# Side Chain by Side Chain: A Nanobody Against a Lamprey Cystatin-B-Like Protein

The target is a cystatin-B-like protein from lampreys (Petromyzontidae), possibly one domain of a longer chain. Cystatins are best known as inhibitors of cysteine proteases.

Target sequence: MLCGGTHKVQTATADIQKIAEEMKSHAEEKTGKKFTVFEAKTFTTQVVAGTNYFIKVHVGNEEYIHLRVYEPLPHTNQKRSLHSVEHPKQLGDELKYFG

The site followed here mixes several surfaces. Strands supply Phe43, Thr45, Val47, Val48, Ala49, Thr51, Tyr53 and Glu71. Helices add Asp15, Ile16, Lys18, Ile19, Pro74 and His75, and loops bring His7, Lys8, Gln10, Gly50, Leu73, Asn77 and Arg80. A binder therefore meets greasy patches, exposed backbone and charges of both signs.

The binder is a nanobody, numbered sequentially along the chain shown.

Starting design: QVQLAESGGGLVQPGGSLRLSCSASGGFSGFYFVGWYRQAPGKQRELVASIYKYGDGATNYADSVKGRFTISRDNVEKRVYLEMNNLKPEDTAVYYCNAGSIDGNYWGQGTQVTVSS

A model of the two together, with the target as the first chain:
Amino acid sequence: MLCGGTHKVQTATADIQKIAEEMKSHAEEKTGKKFTVFEAKTFTTQVVAGTNYFIKVHVGNEEYIHLRVYEPLPHTNQKRSLHSVEHPKQLGDELKYFG
Amino acid sequence: QVQLAESGGGLVQPGGSLRLSCSASGGFSGFYFVGWYRQAPGKQRELVASIYKYGDGATNYADSVKGRFTISRDNVEKRVYLEMNNLKPEDTAVYYCNAGSIDGNYWGQGTQVTVSS
């Protein structure tokens, strides 16, 4: 059974790295870790009332995390927020929807 | 810094067509999301059509406009269009272009569409 309507996985762009950096302190809070390496590698999106970004981030020592970042619809005037983090992850772990 | 401008609004009879155009200073290459919203008097602003940069250029439409409205992006002309066909009086509203980037979320000033019987 397929989870959510996520799109094709793409290589992270400079814009995706900026979104990841904006979420870095929140990811540290949720995981209880301090990251000195925080490199977005790939991402996918899901269209909702807004956009969910699922981002694979390299955090050093062959360790990865997956971020779920919510971008609200513009009329709400709300900021992007870090919904959840999956950790630890490996490079080969599939980037997909998670709750 | 980023300026969005809508054009193409006007008065049209029911069943008619209009094409709205949105331009951005510097084009749309930096925007992951472009949407057309509308606001009728006394109502909340609603999303009617959207197009995404990522996800193969996915489009989405409000149920009330599916099959009648089409959003498209023209990278050469640096415009996003809303083609509105079979217009109805309930489509009367101010239509706004909205574009989202990592640096911000931008709105145009709006263009009036009036469908009068």

Structures and outcomes alike are computed, not measured, so every statement about binding is a prediction. The model cannot place this starting design reliably on the target, so it offers no contacts to reason from. Each variant is compared with the incumbent, the best design so far.

## 1. Valine in place of Gly55

Can a bare glycine in CDR2 take a branched, greasy side chain? By the score, this variant is inferior, and the incumbent stays. Neither version has a dependable placement, so no contact explains the result. Valine is much bulkier than glycine, and that added size may be unwelcome here.

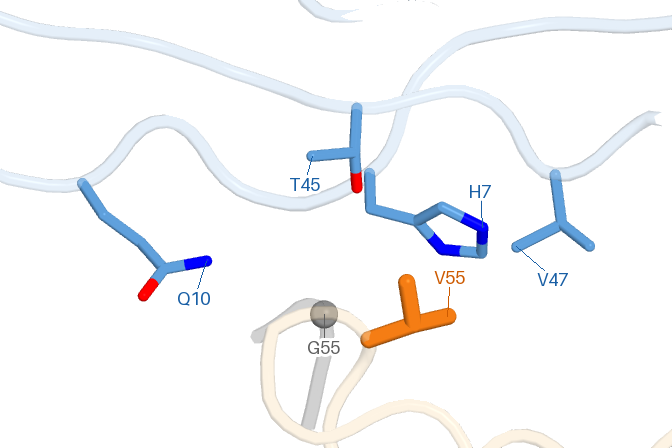
Close-up of valine in place of Gly55, with the old side chain in gray, the new one in orange and target residues His7, Gln10, Thr45 and Val47 in blue. Each close-up shows one of several predicted models, with close polar atoms joined by dashes; the discussion ignores those that don't recur across predictions.

## 2. Valine in place of Ile102

What does trimming one carbon from a CDR3 side chain do? The variant is expected to be a weaker binder than the incumbent, which is kept. Both side chains are aliphatic, so the change is mainly one of size. With no reliable contacts before or after, the cause stays open.

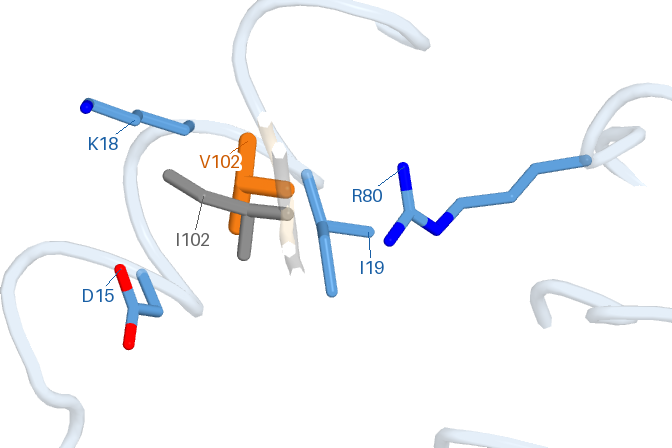
Close-up of valine in place of Ile102, near target residues Asp15, Lys18, Ile19 and Arg80.

## 3. Valine in place of Asn105

Does the far end of CDR3 need a polar side chain? Predicted binding is weaker with valine, and the asparagine remains. No trusted contacts are available, but asparagine can hydrogen-bond through its side chain and valine cannot, which may be part of the cost.

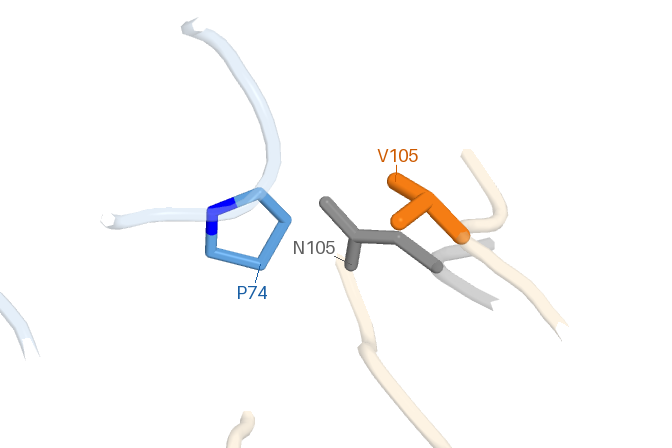
Close-up of valine in place of Asn105, near target residue Pro74.

## 4. Phenylalanine in place of Tyr52

How much does a single hydroxyl in CDR2 matter? Phenylalanine keeps the aromatic ring and drops only that group, yet the variant is inferior by the score and is not carried forward. The contacts are unresolved on both sides; a tentative reading is that position 52 benefits from a polar group.

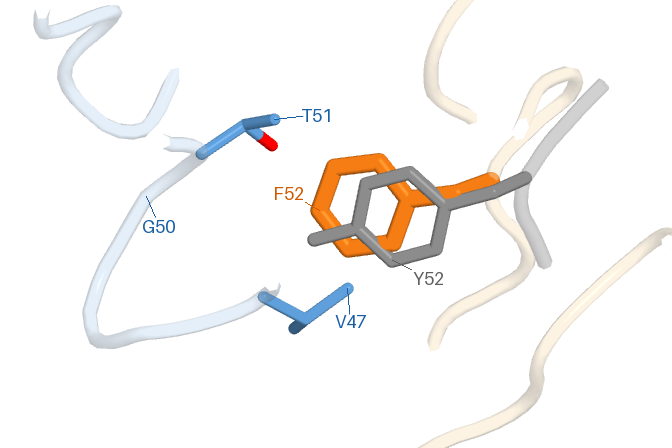
Close-up of phenylalanine in place of Tyr52, near target residues Val47, Gly50 and Thr51.

## 5. Arginine in place of Tyr54, glycine in place of Ile102 and arginine in place of Asn105

Could two positive charges, plus a stripped-down position 102, suit this surface? The combination is expected to be a weaker binder, so the incumbent survives. One change falls in CDR2 and two in CDR3, and none can be blamed individually. The model shows no dependable contacts for any of them.

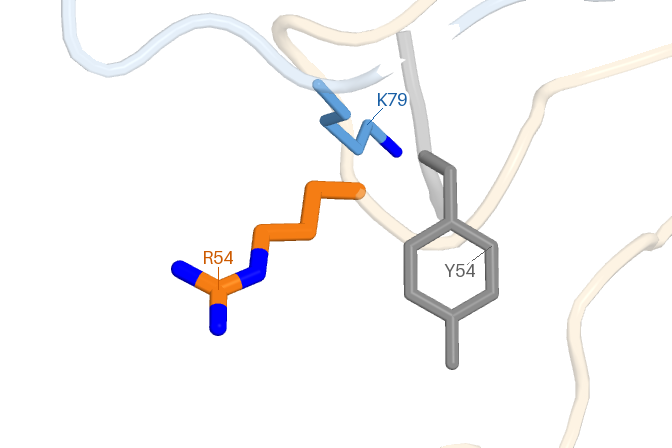
Close-up of arginine in place of Tyr54, with the old binder laid onto the new pose and target residue Lys79 drawn.

## 6. Glycine in place of Tyr52

What if the side chain at 52 is removed altogether? Predicted binding is weaker, and tyrosine stays. Glycine has neither the ring nor the hydroxyl. The result agrees with the phenylalanine variant, though again no reliable contact shows what was lost.

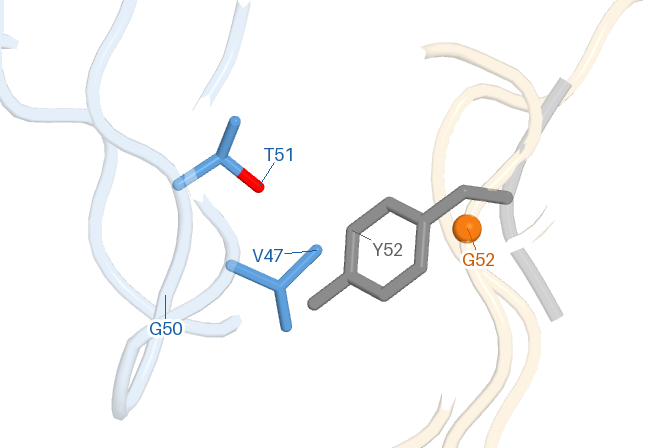
Close-up of glycine in place of Tyr52, near target residues Val47, Gly50 and Thr51.

## 7. Lysine in place of Gly55

If valine does not help at 55, might a long, charged side chain? This variant is also inferior by the score, and glycine is retained. Valine and lysine differ in charge but are both far larger than glycine, so size is the simplest shared suspect. The contacts cannot confirm it.

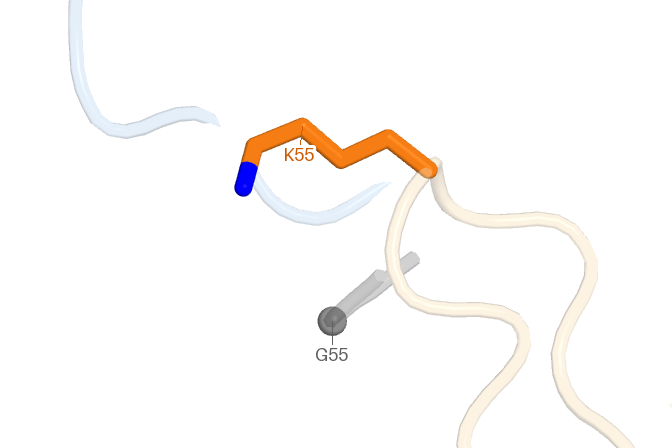
Close-up of lysine in place of Gly55, with the old binder laid onto the new pose and no target residue close enough to be drawn.

## 8. Leucine in place of Tyr52

Would a purely aliphatic side chain serve at 52? It is expected to make a weaker binder, and the incumbent is unchanged. Phenylalanine, glycine and leucine have one thing in common: none offers a polar side-chain group. That pattern is suggestive, but no trusted contact supports it yet.

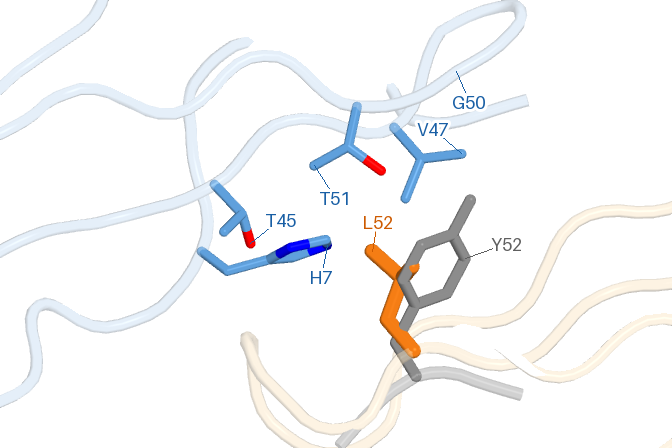
Close-up of leucine in place of Tyr52, near target residues His7, Thr45, Val47, Gly50 and Thr51.

## 9. Phenylalanine in place of Tyr54

Does the neighboring tyrosine at 54 also depend on its hydroxyl? Predicted binding is weaker without it, and Tyr54 is kept. Only the hydroxyl differs, so losing its polarity is the likely cause, although neither version has a reliable set of contacts.

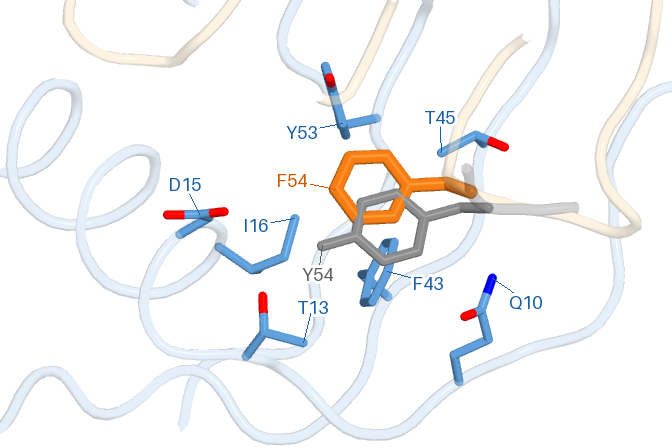
Close-up of phenylalanine in place of Tyr54, near target residues Gln10, Thr13, Asp15, Ile16, Phe43, Thr45 and Tyr53.

## 10. Arginine in place of Tyr52, alanine in place of Gly55 and valine in place of Ile102

Can a long polar side chain at 52 work alongside two small adjustments? This variant is superior by the score and becomes the new incumbent, carrying all three changes.

It also gains a dependable placement. Arg52 lies against the target's Val47, and its side chain hydrogen-bonds to the backbone of Ala49 and Gly50 and to Thr51. Ala55 touches His7, while Val102 nestles against Asp15 and Ile19. Arginine's reach and polarity plausibly suit this exposed backbone, but the changes came together and the credit cannot be divided. Valine at 102 was inferior when tried alone.

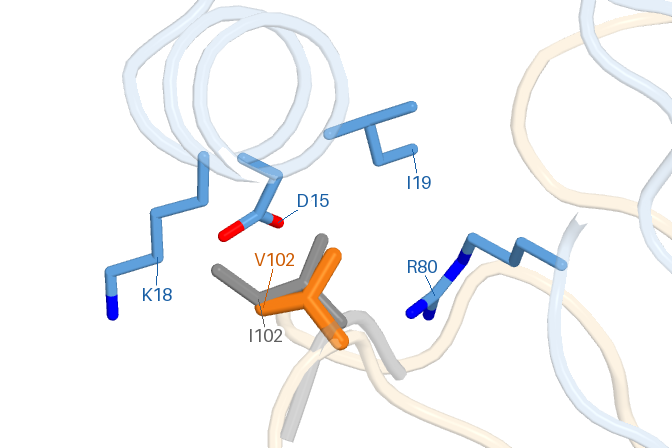
Close-up of valine in place of Ile102, near target residues Asp15, Lys18, Ile19 and Arg80.

## 11. Histidine in place of Tyr54

With contacts now visible, can histidine replace Tyr54? The variant is expected to be a weaker binder, and the incumbent holds. Tyr54 makes a backbone hydrogen bond to Gln10, bonds through its side chain to Thr13, and rests on Ile16 and Phe43. With histidine, the reliable placement disappears. Histidine is smaller and more polar than tyrosine, which may weaken its hold on the greasy residues.

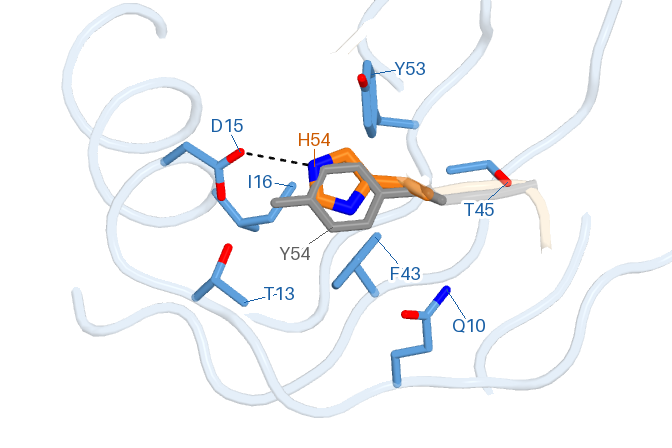
Close-up of histidine in place of Tyr54, near target residues Gln10, Thr13, Asp15, Ile16, Phe43, Thr45 and Tyr53.

## 12. Histidine in place of Tyr32

What about histidine in CDR1 instead? Predicted binding is far stronger, and His32 joins the incumbent. Curiously, the local contacts read the same: tyrosine and histidine each hydrogen-bond to the target's Glu71 and lie against it. Elsewhere, Tyr54 now also touches Asp15. The listed contacts do not account for so large a gain, but histidine can carry positive charge, which would suit the acidic Glu71.

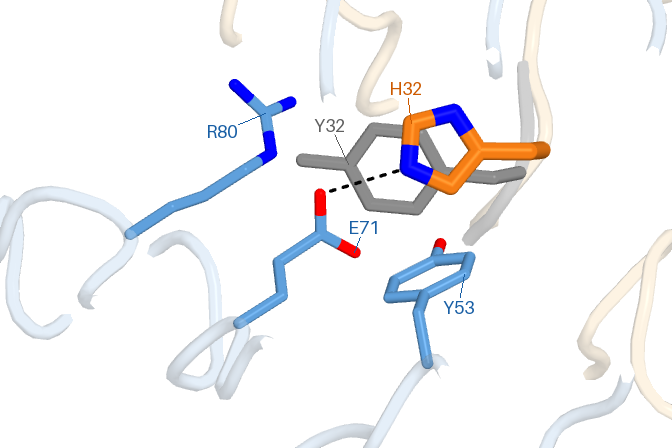
Close-up of histidine in place of Tyr32, near target residues Tyr53, Glu71 and Arg80.

## 13. Tyrosine in place of Phe33, tyrosine in place of Arg52 and serine in place of Asp103

How does the interface take three changes across all three CDRs? This variant is far inferior by the score, and none of them is kept. In the incumbent, Phe33 sits on Leu73 and Pro74, Arg52 makes the contacts described above, and Asp103 forms a salt bridge with Lys18. The variant has no dependable placement. Two of the changes remove a charge, which may contribute, but the trial cannot separate the three.

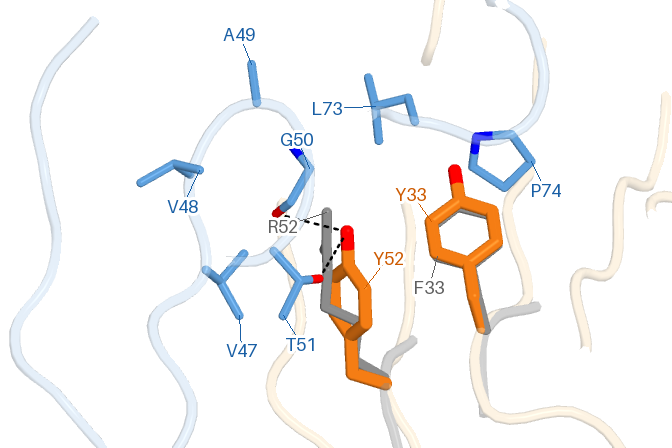
Close-up of tyrosine in place of Arg52 and of Phe33, near target residues Val47, Val48, Ala49, Gly50, Thr51, Leu73 and Pro74.

## 14. Histidine in place of Tyr54, now alongside His32

Does the histidine that lost earlier at 54 fare differently in the new background? This time it is expected to be a stronger binder, and it is carried forward.

Both residues make backbone hydrogen bonds to Gln10 and Thr45 and lie against Asp15, Ile16 and Phe43. Tyrosine's side-chain bonds to Thr13 and Asp15 are gone; histidine instead bonds to and packs against Tyr53. Polar, aromatic histidine is a reasonable partner for that tyrosine. The reversal shows that a change is judged only in its context: the one difference between the two backgrounds is residue 32.

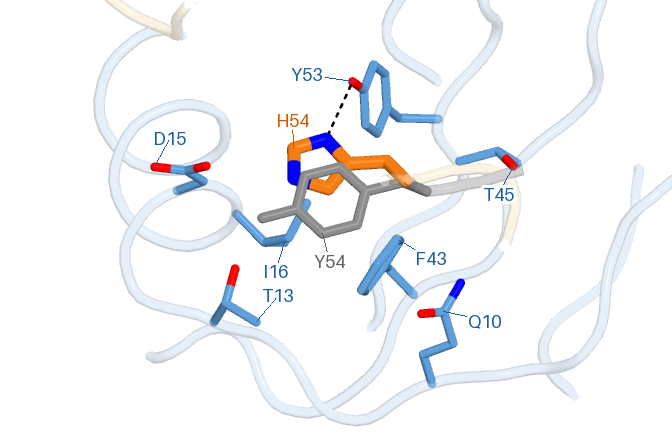
Close-up of histidine in place of Tyr54, near target residues Gln10, Thr13, Asp15, Ile16, Phe43, Thr45 and Tyr53.

## 15. Tryptophan in place of Val102

Would a large aromatic side chain grip more of the target from CDR3? Predicted binding is far weaker, and Val102 stays. Valine touches Asp15 and Lys18 and makes a backbone hydrogen bond to Arg80. Tryptophan reaches Lys18, Ile19, Glu22 and Arg80, but that backbone bond is no longer seen.

Nearby, Lys53 gains a salt bridge with Asp15, while Asp103 loses its own with Lys18 and His32 no longer rests on Glu71. Tryptophan's bulk probably disturbs its neighbors more than its new contacts repay.

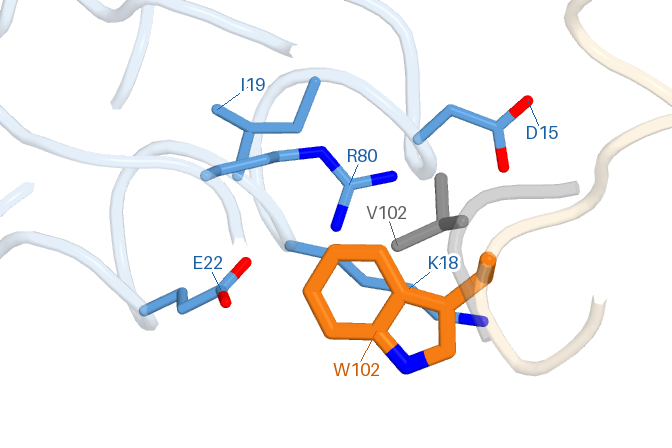
Close-up of tryptophan in place of Val102, near target residues Asp15, Lys18, Ile19, Glu22 and Arg80.

## 16. Alanine in place of Gly100

Can one methyl group in CDR3 make a difference? The variant is superior by the score and becomes the incumbent. Gly100 has no steady contact with the target, whereas Ala100 touches Pro74, a natural match between small nonpolar groups. His54 also gains a hydrogen bond to Asp15.

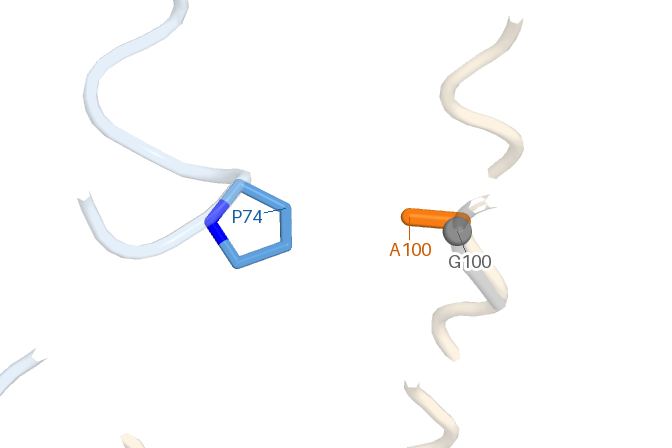
Close-up of alanine in place of Gly100, near target residue Pro74.

## What this target wants from a binder

That last variant is the overall best, with far stronger predicted binding than the starting design. It carries His32, Arg52, His54, Ala55, Ala100 and Val102.

Final design: QVQLAESGGGLVQPGGSLRLSCSASGGFSGFHFVGWYRQAPGKQRELVASIRKHADGATNYADSVKGRFTISRDNVEKRVYLEMNNLKPEDTAVYYCNAASVDGNYWGQGTQVTVSS

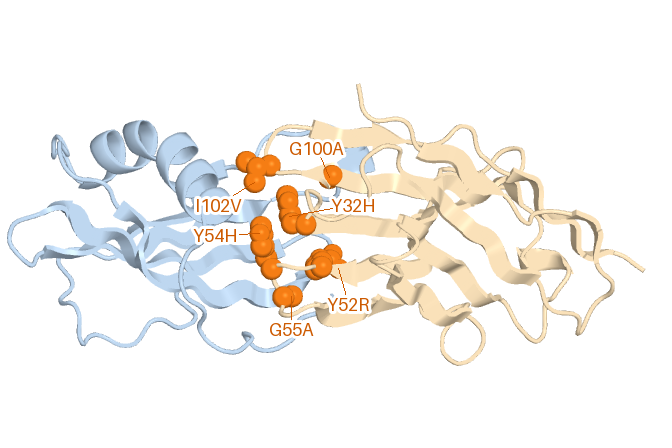
The whole final complex, with the target in pale blue, the binder in pale orange and the side chains that differ from the start as orange spheres.

The predictions favor a polar CDR2. Position 52 wants a side chain that can hydrogen-bond to the strand around Ala49, Gly50 and Thr51; arginine does so, though it was never tested alone, and the nonpolar replacements all lost. Position 54 wants a polar aromatic residue, with histidine preferred only once His32 is present. Position 55 appears to want something small: alanine came in with a winning group, while valine and lysine lost.

In CDR1, histidine at 32 faces Glu71, and Phe33 covers Leu73 and Pro74. In CDR3, alanine at 100 meets Pro74, and a modest aliphatic residue fits at 102, where tryptophan is strongly disfavored. Asn105 bonds through its side chain to Pro74's backbone and to Asn77, and valine there lost.

Charge pairing matters too: Asp103 faces Lys18 and Asp56 faces Lys8, so acids look sensible at both, although neither was tested alone. The framework helps as well, with Tyr37 and Trp107 against His75 and Leu47 against Leu73. What to avoid, on these predictions, is bulk at 55 and 102 and the loss of polar groups at 52 and 105.